Target, an OmpR/PhoB-type domain-containing protein from Alphaproteobacteria (possibly a single domain of it): MILDPDRHLCKWKEQVVKLTVTEFLMIKALILRPGHVKSRDQLMDAAYGESVFLDDRTIDSHIKRLRRKFRVIDPDFDQIETLYGIGYRYGND

Starting antibody Fv: VH: EVQLVESGGGLVQPGGSLRLSCAASGFDVRSYSIHWVRQAPGKGLEWVASIGKYAGSTSYADSVKGRFTISADTSKNTAYLQMNSLRAEDTAVYYCARESIIIILSPTRRIVSILTYWGQGTLVTVSS VL: DIQMTQSPSSLSASVGDRVTITCRASQSISYQVAWYQQKPGKAPKLLIYSISNRYSGVPSRFSGSRSGTDFTLTISSLQPEDFATYYCQQERNNIFTFGQGTKVEIK

The two are predicted to dock like this:
Amino acid sequence: MILDPDRHLCKWKEQVVKLTVTEFLMIKALILRPGHVKSRDQLMDAAYGESVFLDDRTIDSHIKRLRRKFRVIDPDFDQIETLYGIGYRYGND
Amino acid sequence: EVQLVESGGGLVQPGGSLRLSCAASGFDVRSYSIHWVRQAPGKGLEWVASIGKYAGSTSYADSVKGRFTISADTSKNTAYLQMNSLRAEDTAVYYCARESIIIILSPTRRIVSILTYWGQGTLVTVSS
Amino acid sequence: DIQMTQSPSSLSASVGDRVTITCRASQSISYQVAWYQQKPGKAPKLLIYSISNRYSGVPSRFSGSRSGTDFTLTISSLQPEDFATYYCQQERNNIFTFGQGTKVEIK
Repeated sequence: MILDPDRHLCKWKEQVVKLTVTEFLMIKALILRPGHVKSRDQLMDAAYGESVFLDDRTIDSHIKRLRRKFRVIDPDFDQIETLYGIGYRYGND
Repeated sequence: EVQLVESGGGLVQPGGSLRLSCAASGFDVRSYSIHWVRQAPGKGLEWVASIGKYAGSTSYADSVKGRFTISADTSKNTAYLQMNSLRAEDTAVYYCARESIIIILSPTRRIVSILTYWGQGTLVTVSS
Repeated sequence: DIQMTQSPSSLSASVGDRVTITCRASQSISYQVAWYQQKPGKAPKLLIYSISNRYSGVPSRFSGSRSGTDFTLTISSLQPEDFATYYCQQERNNIFTFGQGTKVEIK
């Protein structure tokens, strides 16, 4: 995976993945510490800032869209892991 | 739109001092590393100095250590290069540049620092 | 500091030629190698980062590679807009070092 924050550019297997600003900030937060769990609150803060409180379902919807967008390019994409009741992480494999 | 504008270049005698300014727009100078890179007439690029995010750590090329100081004023969104004890070999066009970070994960995380936004430069001439 | 010894210092080539520029690092270094293009009177532009990655908008005729401490920029088919000076650059411990440059001129 390649992220260029200045250009809001994400690549997977050398192909562009078109992400919204929110989706980009969430994937950036996950890959800064691969293998570390991010809670829904931590992902909300990364995507919207600490002063914004949105419904936790918003994060789950963005994760679902992230997975779908990566799977258009790579049907075997499974790097975003759910830890039920805790949050999400980017896997280390 | 990210822009950098250098100013403060001019003619100065050996041993003199000059302060260069790098006025930033389209981003907060606090949030990015700022670099100075110089180019002597007809010569190659030479990295000079950097200041990290949030007025963090500074770094200098050996050729300018102890003589040059990089700083930033966040209220003016401007970075500075204070140049003291100037020598003839300091004659150059001075560019400021903003560092960009690219994150590569394959599968080990790489943090890649690159200089993507550059000003047009300001000429410093050190001559008697 | 790590030195980047760039070769050749200049070359003449024709449109359509394959051009190869090499930088040798004075020590073993990691992935922090980039290539810049500079035209007269202009600031440098990034071409390649992390040895082999093309920056956004850079044509596919530009490529980068590594063999040990040797880093190579290749232009597979030289175009008229490619006549410029090229610089390699490395970073280690927040110290940046450029090669001395390679001027690519029309034959």

Antibody residues carry H: or L: for the heavy or light chain, target residues have no prefix, and each chain is numbered sequentially. Every structure and binding outcome here is computed, and none is measured.

CDR-H3 lies along the target's N-terminal strand, where H:Ile103 and H:Leu105 make backbone-to-backbone hydrogen bonds with Leu3 and Met1. H:Ile103 also rests against helical Ile31 and Leu32, and H:Leu105 against Ile31, Pro34 and Tyr90. H:Ile102 meets Asp4, H:Ile104 meets Ile2, and H:Arg109 reaches Leu32. Asp6 forms a salt bridge with H:Arg98, hydrogen-bonds to H:Ser100 and touches H:Tyr117, while L:Tyr55 and L:Ser56 engage Arg7.

The first mutant, H:S100A + H:I102R, is predicted to be very damaging. Alanine lacks the hydroxyl that bonds to Asp6, and arginine replaces a compact contact on Asp4 with a long, charged chain. Opposite charges might seem a good match, but no reliable binding pose emerges, and the blame cannot be divided.

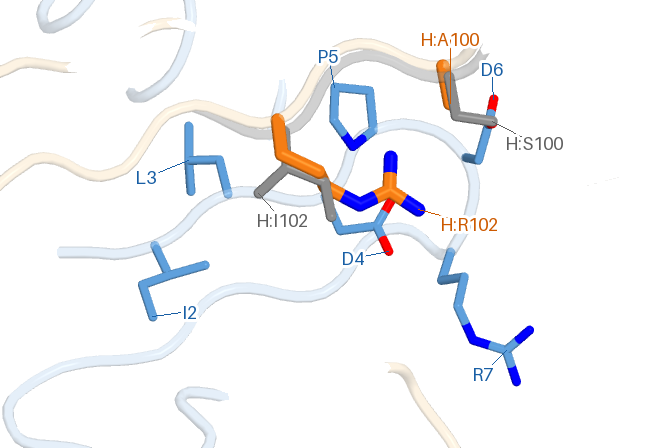
H:S100A + H:I102R overlaid on the baseline pose near Asp4 and Asp6, with old side chains gray, new ones orange and target residues blue. These views use one predicted model apiece and draw its polar contacts as dashes; the discussion ignores those that don't recur across predictions.

With H:R109D + L:S56E, computed binding goes down sharply. H:Arg109 lies against Leu32 and hydrogen-bonds to its backbone, while L:Ser56 hydrogen-bonds to Arg7. The mutant's placement is uncertain, but aspartate plausibly is too short and polar to cover Leu32. Any attraction between glutamate and Arg7 fails to rescue the pair.

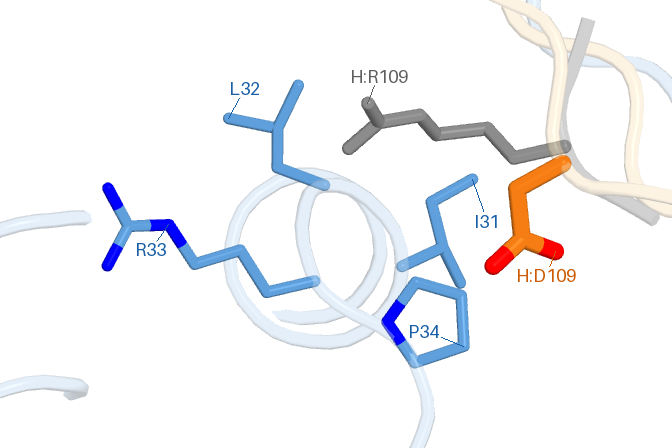
H:R109D beside Ile31, Leu32, Arg33 and Pro34.

H:I101A + H:P107G is favored by the calculation and becomes the baseline. H:Ile101 only grazes Leu3, Asp4 and Pro5, and alanine keeps a faint touch on Pro5. Neither residue at H:107 contacts the target consistently. The contacts do not explain the gain, although exchanging rigid proline for flexible glycine may help the loop settle.

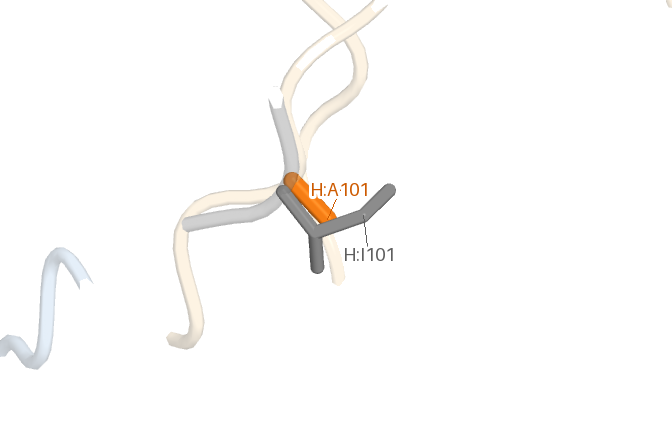
H:I101A, with no target residue near enough to draw.

Predicted affinity is much lower for H:A101W + H:I102H. The small alanine beside Pro5 becomes a bulky indole, and the aliphatic contact on Asp4 becomes a polar ring. Two adjacent rings may crowd this stretch, though there is no dependable model of the complex to confirm it.

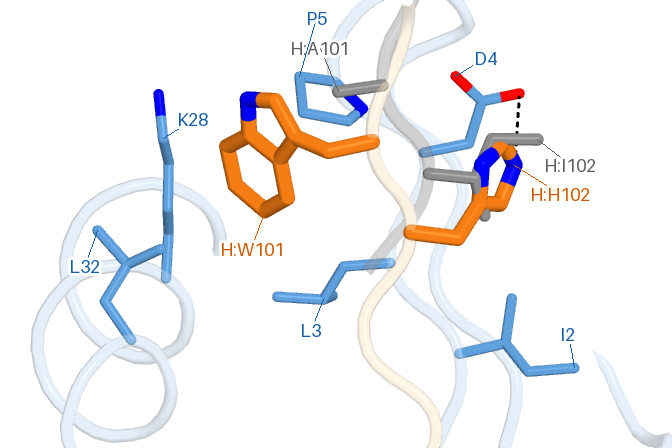
H:A101W + H:I102H near Leu3, Asp4 and Pro5.

H:Y32W + H:L105I + H:T116M is expected to hurt badly. H:Tyr32 and H:Thr116 both skim Asp6, and both grow larger. Isoleucine moves the branch point of H:Leu105 next to the backbone that bonds to Met1. Crowding near Asp6 or an altered fit against Ile31, Pro34 and Tyr90 could explain why the mutant finds no convincing pose.

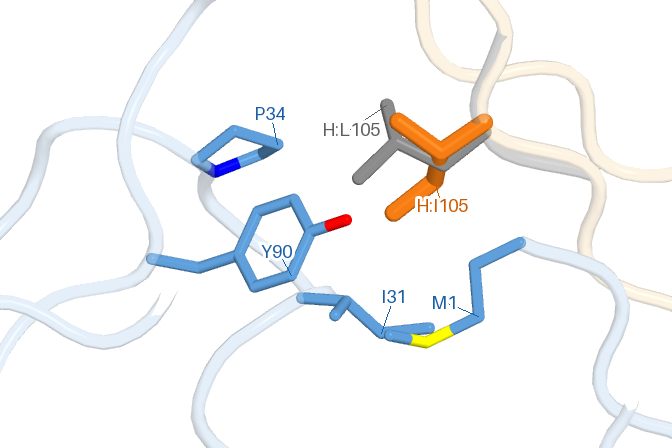
H:L105I among Met1, Ile31, Pro34 and Tyr90.

The calculation strongly disfavors H:I103L + H:I104L + L:S56I. In the baseline, H:Ile103 contacts Lys28, Ile31 and Leu32, H:Ile104 contacts Ile2, and L:Ser56 sits against Arg7. The new contacts cannot be assigned with confidence. Beta-branched residues suit an extended backbone, so two leucines may loosen the pairing with the target strand, though the light-chain mutation could also contribute.

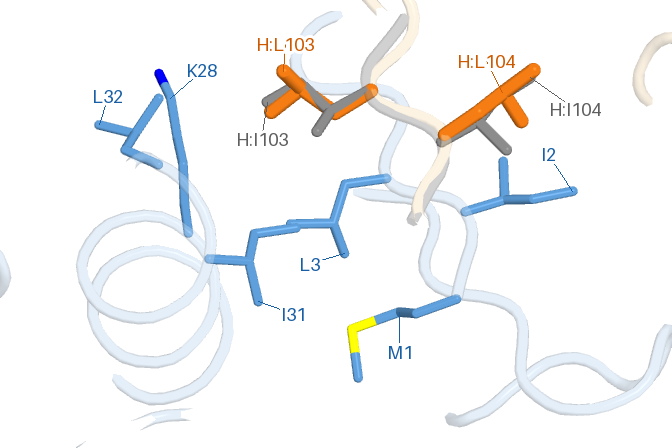
H:I103L + H:I104L with Ile2, Leu3, Lys28, Ile31 and Leu32.

For H:I102N + L:R54G + L:S56G, computed binding falls steeply. Polar asparagine replaces the isoleucine on Asp4, while the glycines remove side chains that brush Lys11 and lean on Arg7. Lost packing and a floppier CDR-L2 are plausible causes, but the mutant cannot be placed reliably.

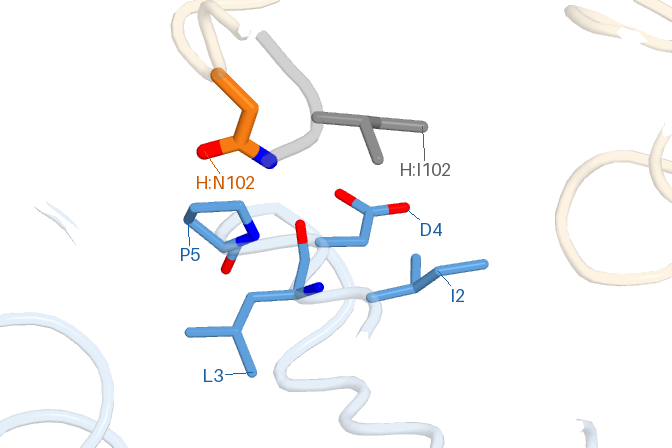
H:I102N overlaid on the baseline pose beside Ile2, Leu3, Asp4 and Pro5.

H:L105F + H:R109L is predicted to be advantageous, and both mutations are carried forward. Phenylalanine keeps the Met1 backbone bond and the contacts with Ile31, Pro34 and Tyr90, and also reaches Asn92. H:Leu109 gives up the hydrogen bond to Leu32 but still covers Leu32 and Pro34, suggesting that a nonpolar side chain is enough for this greasy patch. Nearby, H:Ile103 loses contact with Ile31. Either mutation could account for the gain.

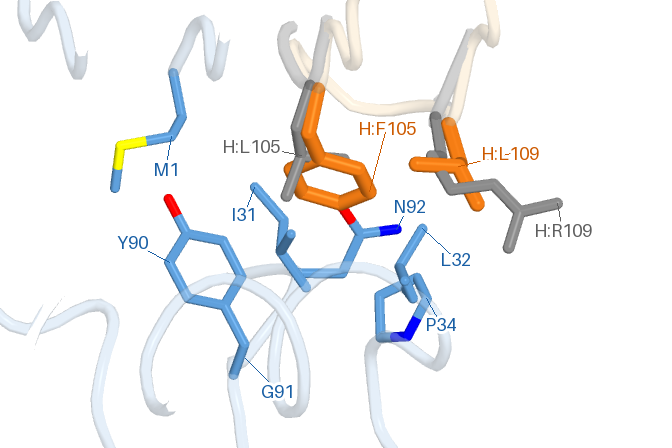
H:L105F + H:R109L with Ile31, Leu32, Pro34, Tyr90 and Asn92.

Predicted affinity is higher with H:A101I + H:F105L + L:N93T, which becomes the baseline. Both heavy-chain mutations restore starting residues. H:Ile101 lightly touches Asp4 and Pro5, H:Leu105 keeps all of phenylalanine's contacts except Asn92, and H:Ile103 regains Ile31. Position L:93 has no lasting target contact before or after. The recovered packing may help, but the cause is unclear. A mutation carried along in a favored pair is evidently not always needed.

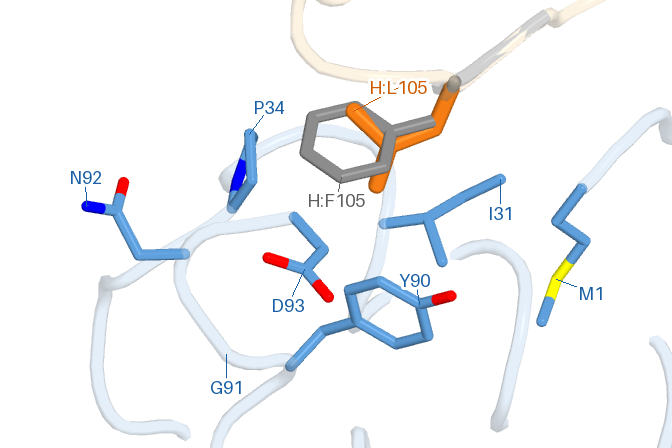
H:F105L near Met1, Ile31, Pro34, Tyr90 and Asn92.

H:S100D + H:I104G + H:I111F is predicted to be severely damaging. Aspartate puts a negative charge where serine bonds to Asp6, glycine removes the side chain lying on Ile2, and phenylalanine adds bulk at the edge of Leu32. Without a trustworthy pose, repulsion, a slackened strand and crowding all remain possible explanations.

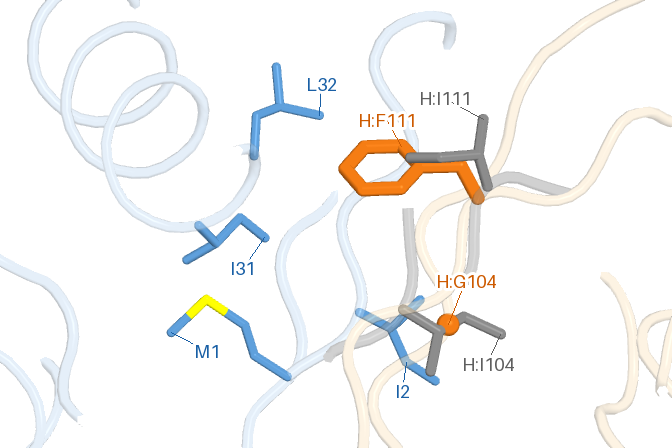
H:I104G + H:I111F overlaid on the baseline pose with Met1, Ile2, Ile31 and Leu32.

Computed binding goes down with H:I104R + L:N53S. Where isoleucine sits snugly against Ile2, arginine only skims Met1 and Ile2. Position L:53 has a marginal contact with Ile2 either way, so lost hydrophobic packing at H:104 is the likelier cause.

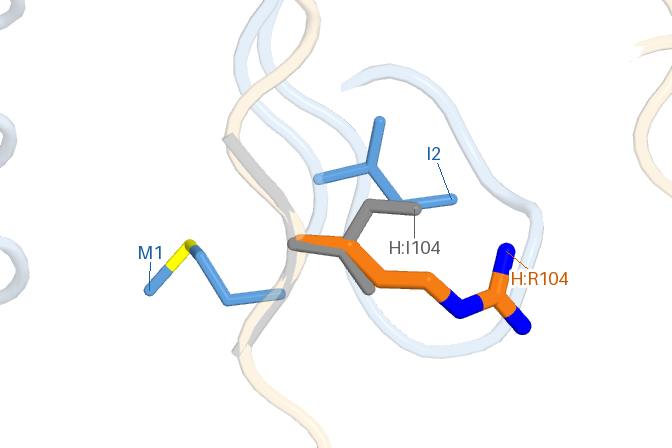
H:I104R beside Met1 and Ile2.

H:R98N + L:Y55W + L:S56Y is predicted to be tolerated, with no clear gain, so the baseline stays. The Asp6 salt bridge disappears, and L:Trp55 only brushes Asp4 and Arg7. However, L:Tyr56 hydrogen-bonds to Asp4 and spreads over Asp4, Arg7 and Leu9, while H:Tyr32 settles against Asp6. The new contacts may offset the losses.

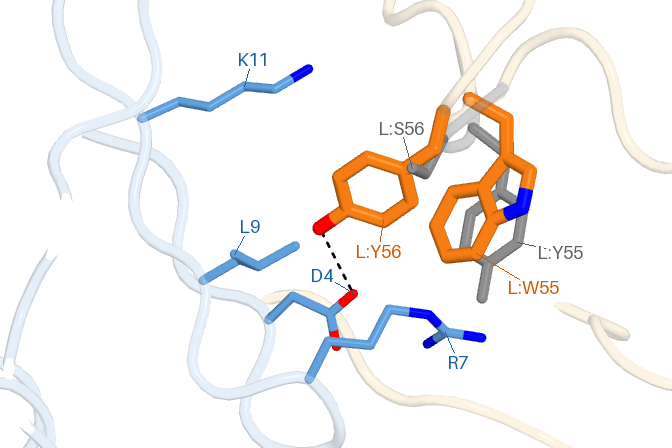
L:Y55W + L:S56Y with Asp4, Arg7, Leu9 and Lys11.

H:L105V + L:S56W leaves predicted affinity about the same and is not kept. Valine preserves the Met1 backbone bond and leucine's contacts with Ile31, Pro34 and Tyr90. Tryptophan lies against Arg7 as serine does, but L:Tyr55 loses its own contact there, so the larger ring seems to bring no net benefit.

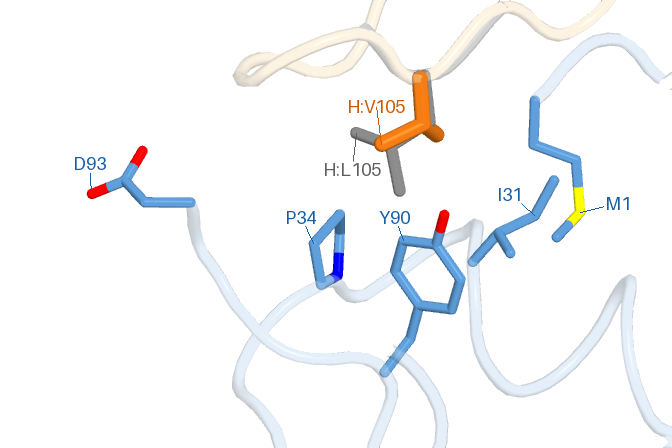
H:L105V among Met1, Ile31, Pro34 and Tyr90.

The calculation is roughly indifferent to H:S113K + L:I51A + L:N53Y, and the baseline is unchanged. Positions H:113 and L:51 make no stable target contact in either form. L:Tyr53 turns a glancing touch on Ile2 into firmer packing, which shows that an added contact need not raise predicted affinity.

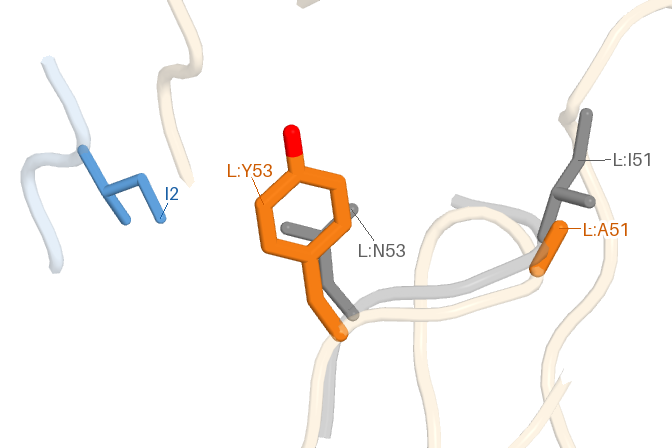
L:I51A + L:N53Y shown with Ile2.

H:I103D + H:L105A is expected to hurt greatly. Aspartate brings a charge to nonpolar Ile31 and Leu32, and nearby Lys28 apparently does not compensate. Alanine is probably too short to span Ile31, Pro34 and Tyr90. Both could still make backbone hydrogen bonds in principle, yet no credible complex is modelled.

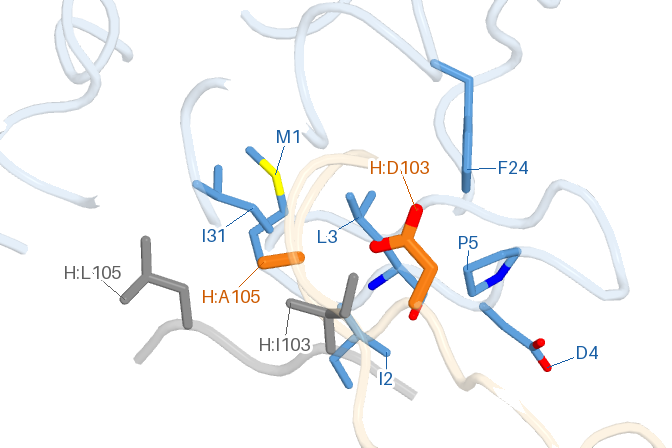
H:I103D + H:L105A overlaid on the baseline pose near Met1, Leu3, Phe24 and Ile31.

The best design is the starting Fv with H:P107G + H:R109L + L:N93T: VH: EVQLVESGGGLVQPGGSLRLSCAASGFDVRSYSIHWVRQAPGKGLEWVASIGKYAGSTSYADSVKGRFTISADTSKNTAYLQMNSLRAEDTAVYYCARESIIIILSGTLRIVSILTYWGQGTLVTVSS VL: DIQMTQSPSSLSASVGDRVTITCRASQSISYQVAWYQQKPGKAPKLLIYSISNRYSGVPSRFSGSRSGTDFTLTISSLQPEDFATYYCQQERTNIFTFGQGTKVEIK

The calculation strongly favors it over the start, and its interface is modelled with moderate confidence.

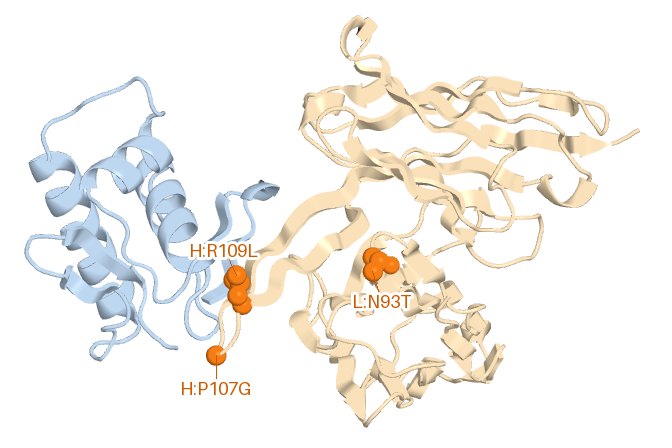
The final complex, with the target pale blue, the antibody pale orange and side chains that differ from the start as orange spheres.

Against this target, the predictions favor an extended, hydrophobic CDR-H3 whose backbone pairs with Leu3 and Met1 through H:103 and H:105. They favor keeping isoleucine at H:102, H:103 and H:104, since every mutant altering one of them fares worse, though always alongside other mutations. H:105 needs a nonpolar side chain that reaches Ile31, Pro34 and Tyr90: leucine serves, and phenylalanine and valine appear compatible. Leucine suits H:109, over Leu32 and Pro34. H:Gly107 and L:Thr93 accompany predicted gains without steady contacts, and none of the three retained mutations is tested alone.

At the polar end, the favored designs keep H:Ser100 and H:Arg98 on Asp6 and L:Tyr55 and L:Ser56 on Arg7. Aromatic residues can fit at L:56, and losing the salt bridge is tolerated in a mutant that gains contacts nearby. The predictions argue against charged or very small residues from H:103 to H:105, acidic residues facing Asp6 or Leu32, and paired rings at H:101 and H:102.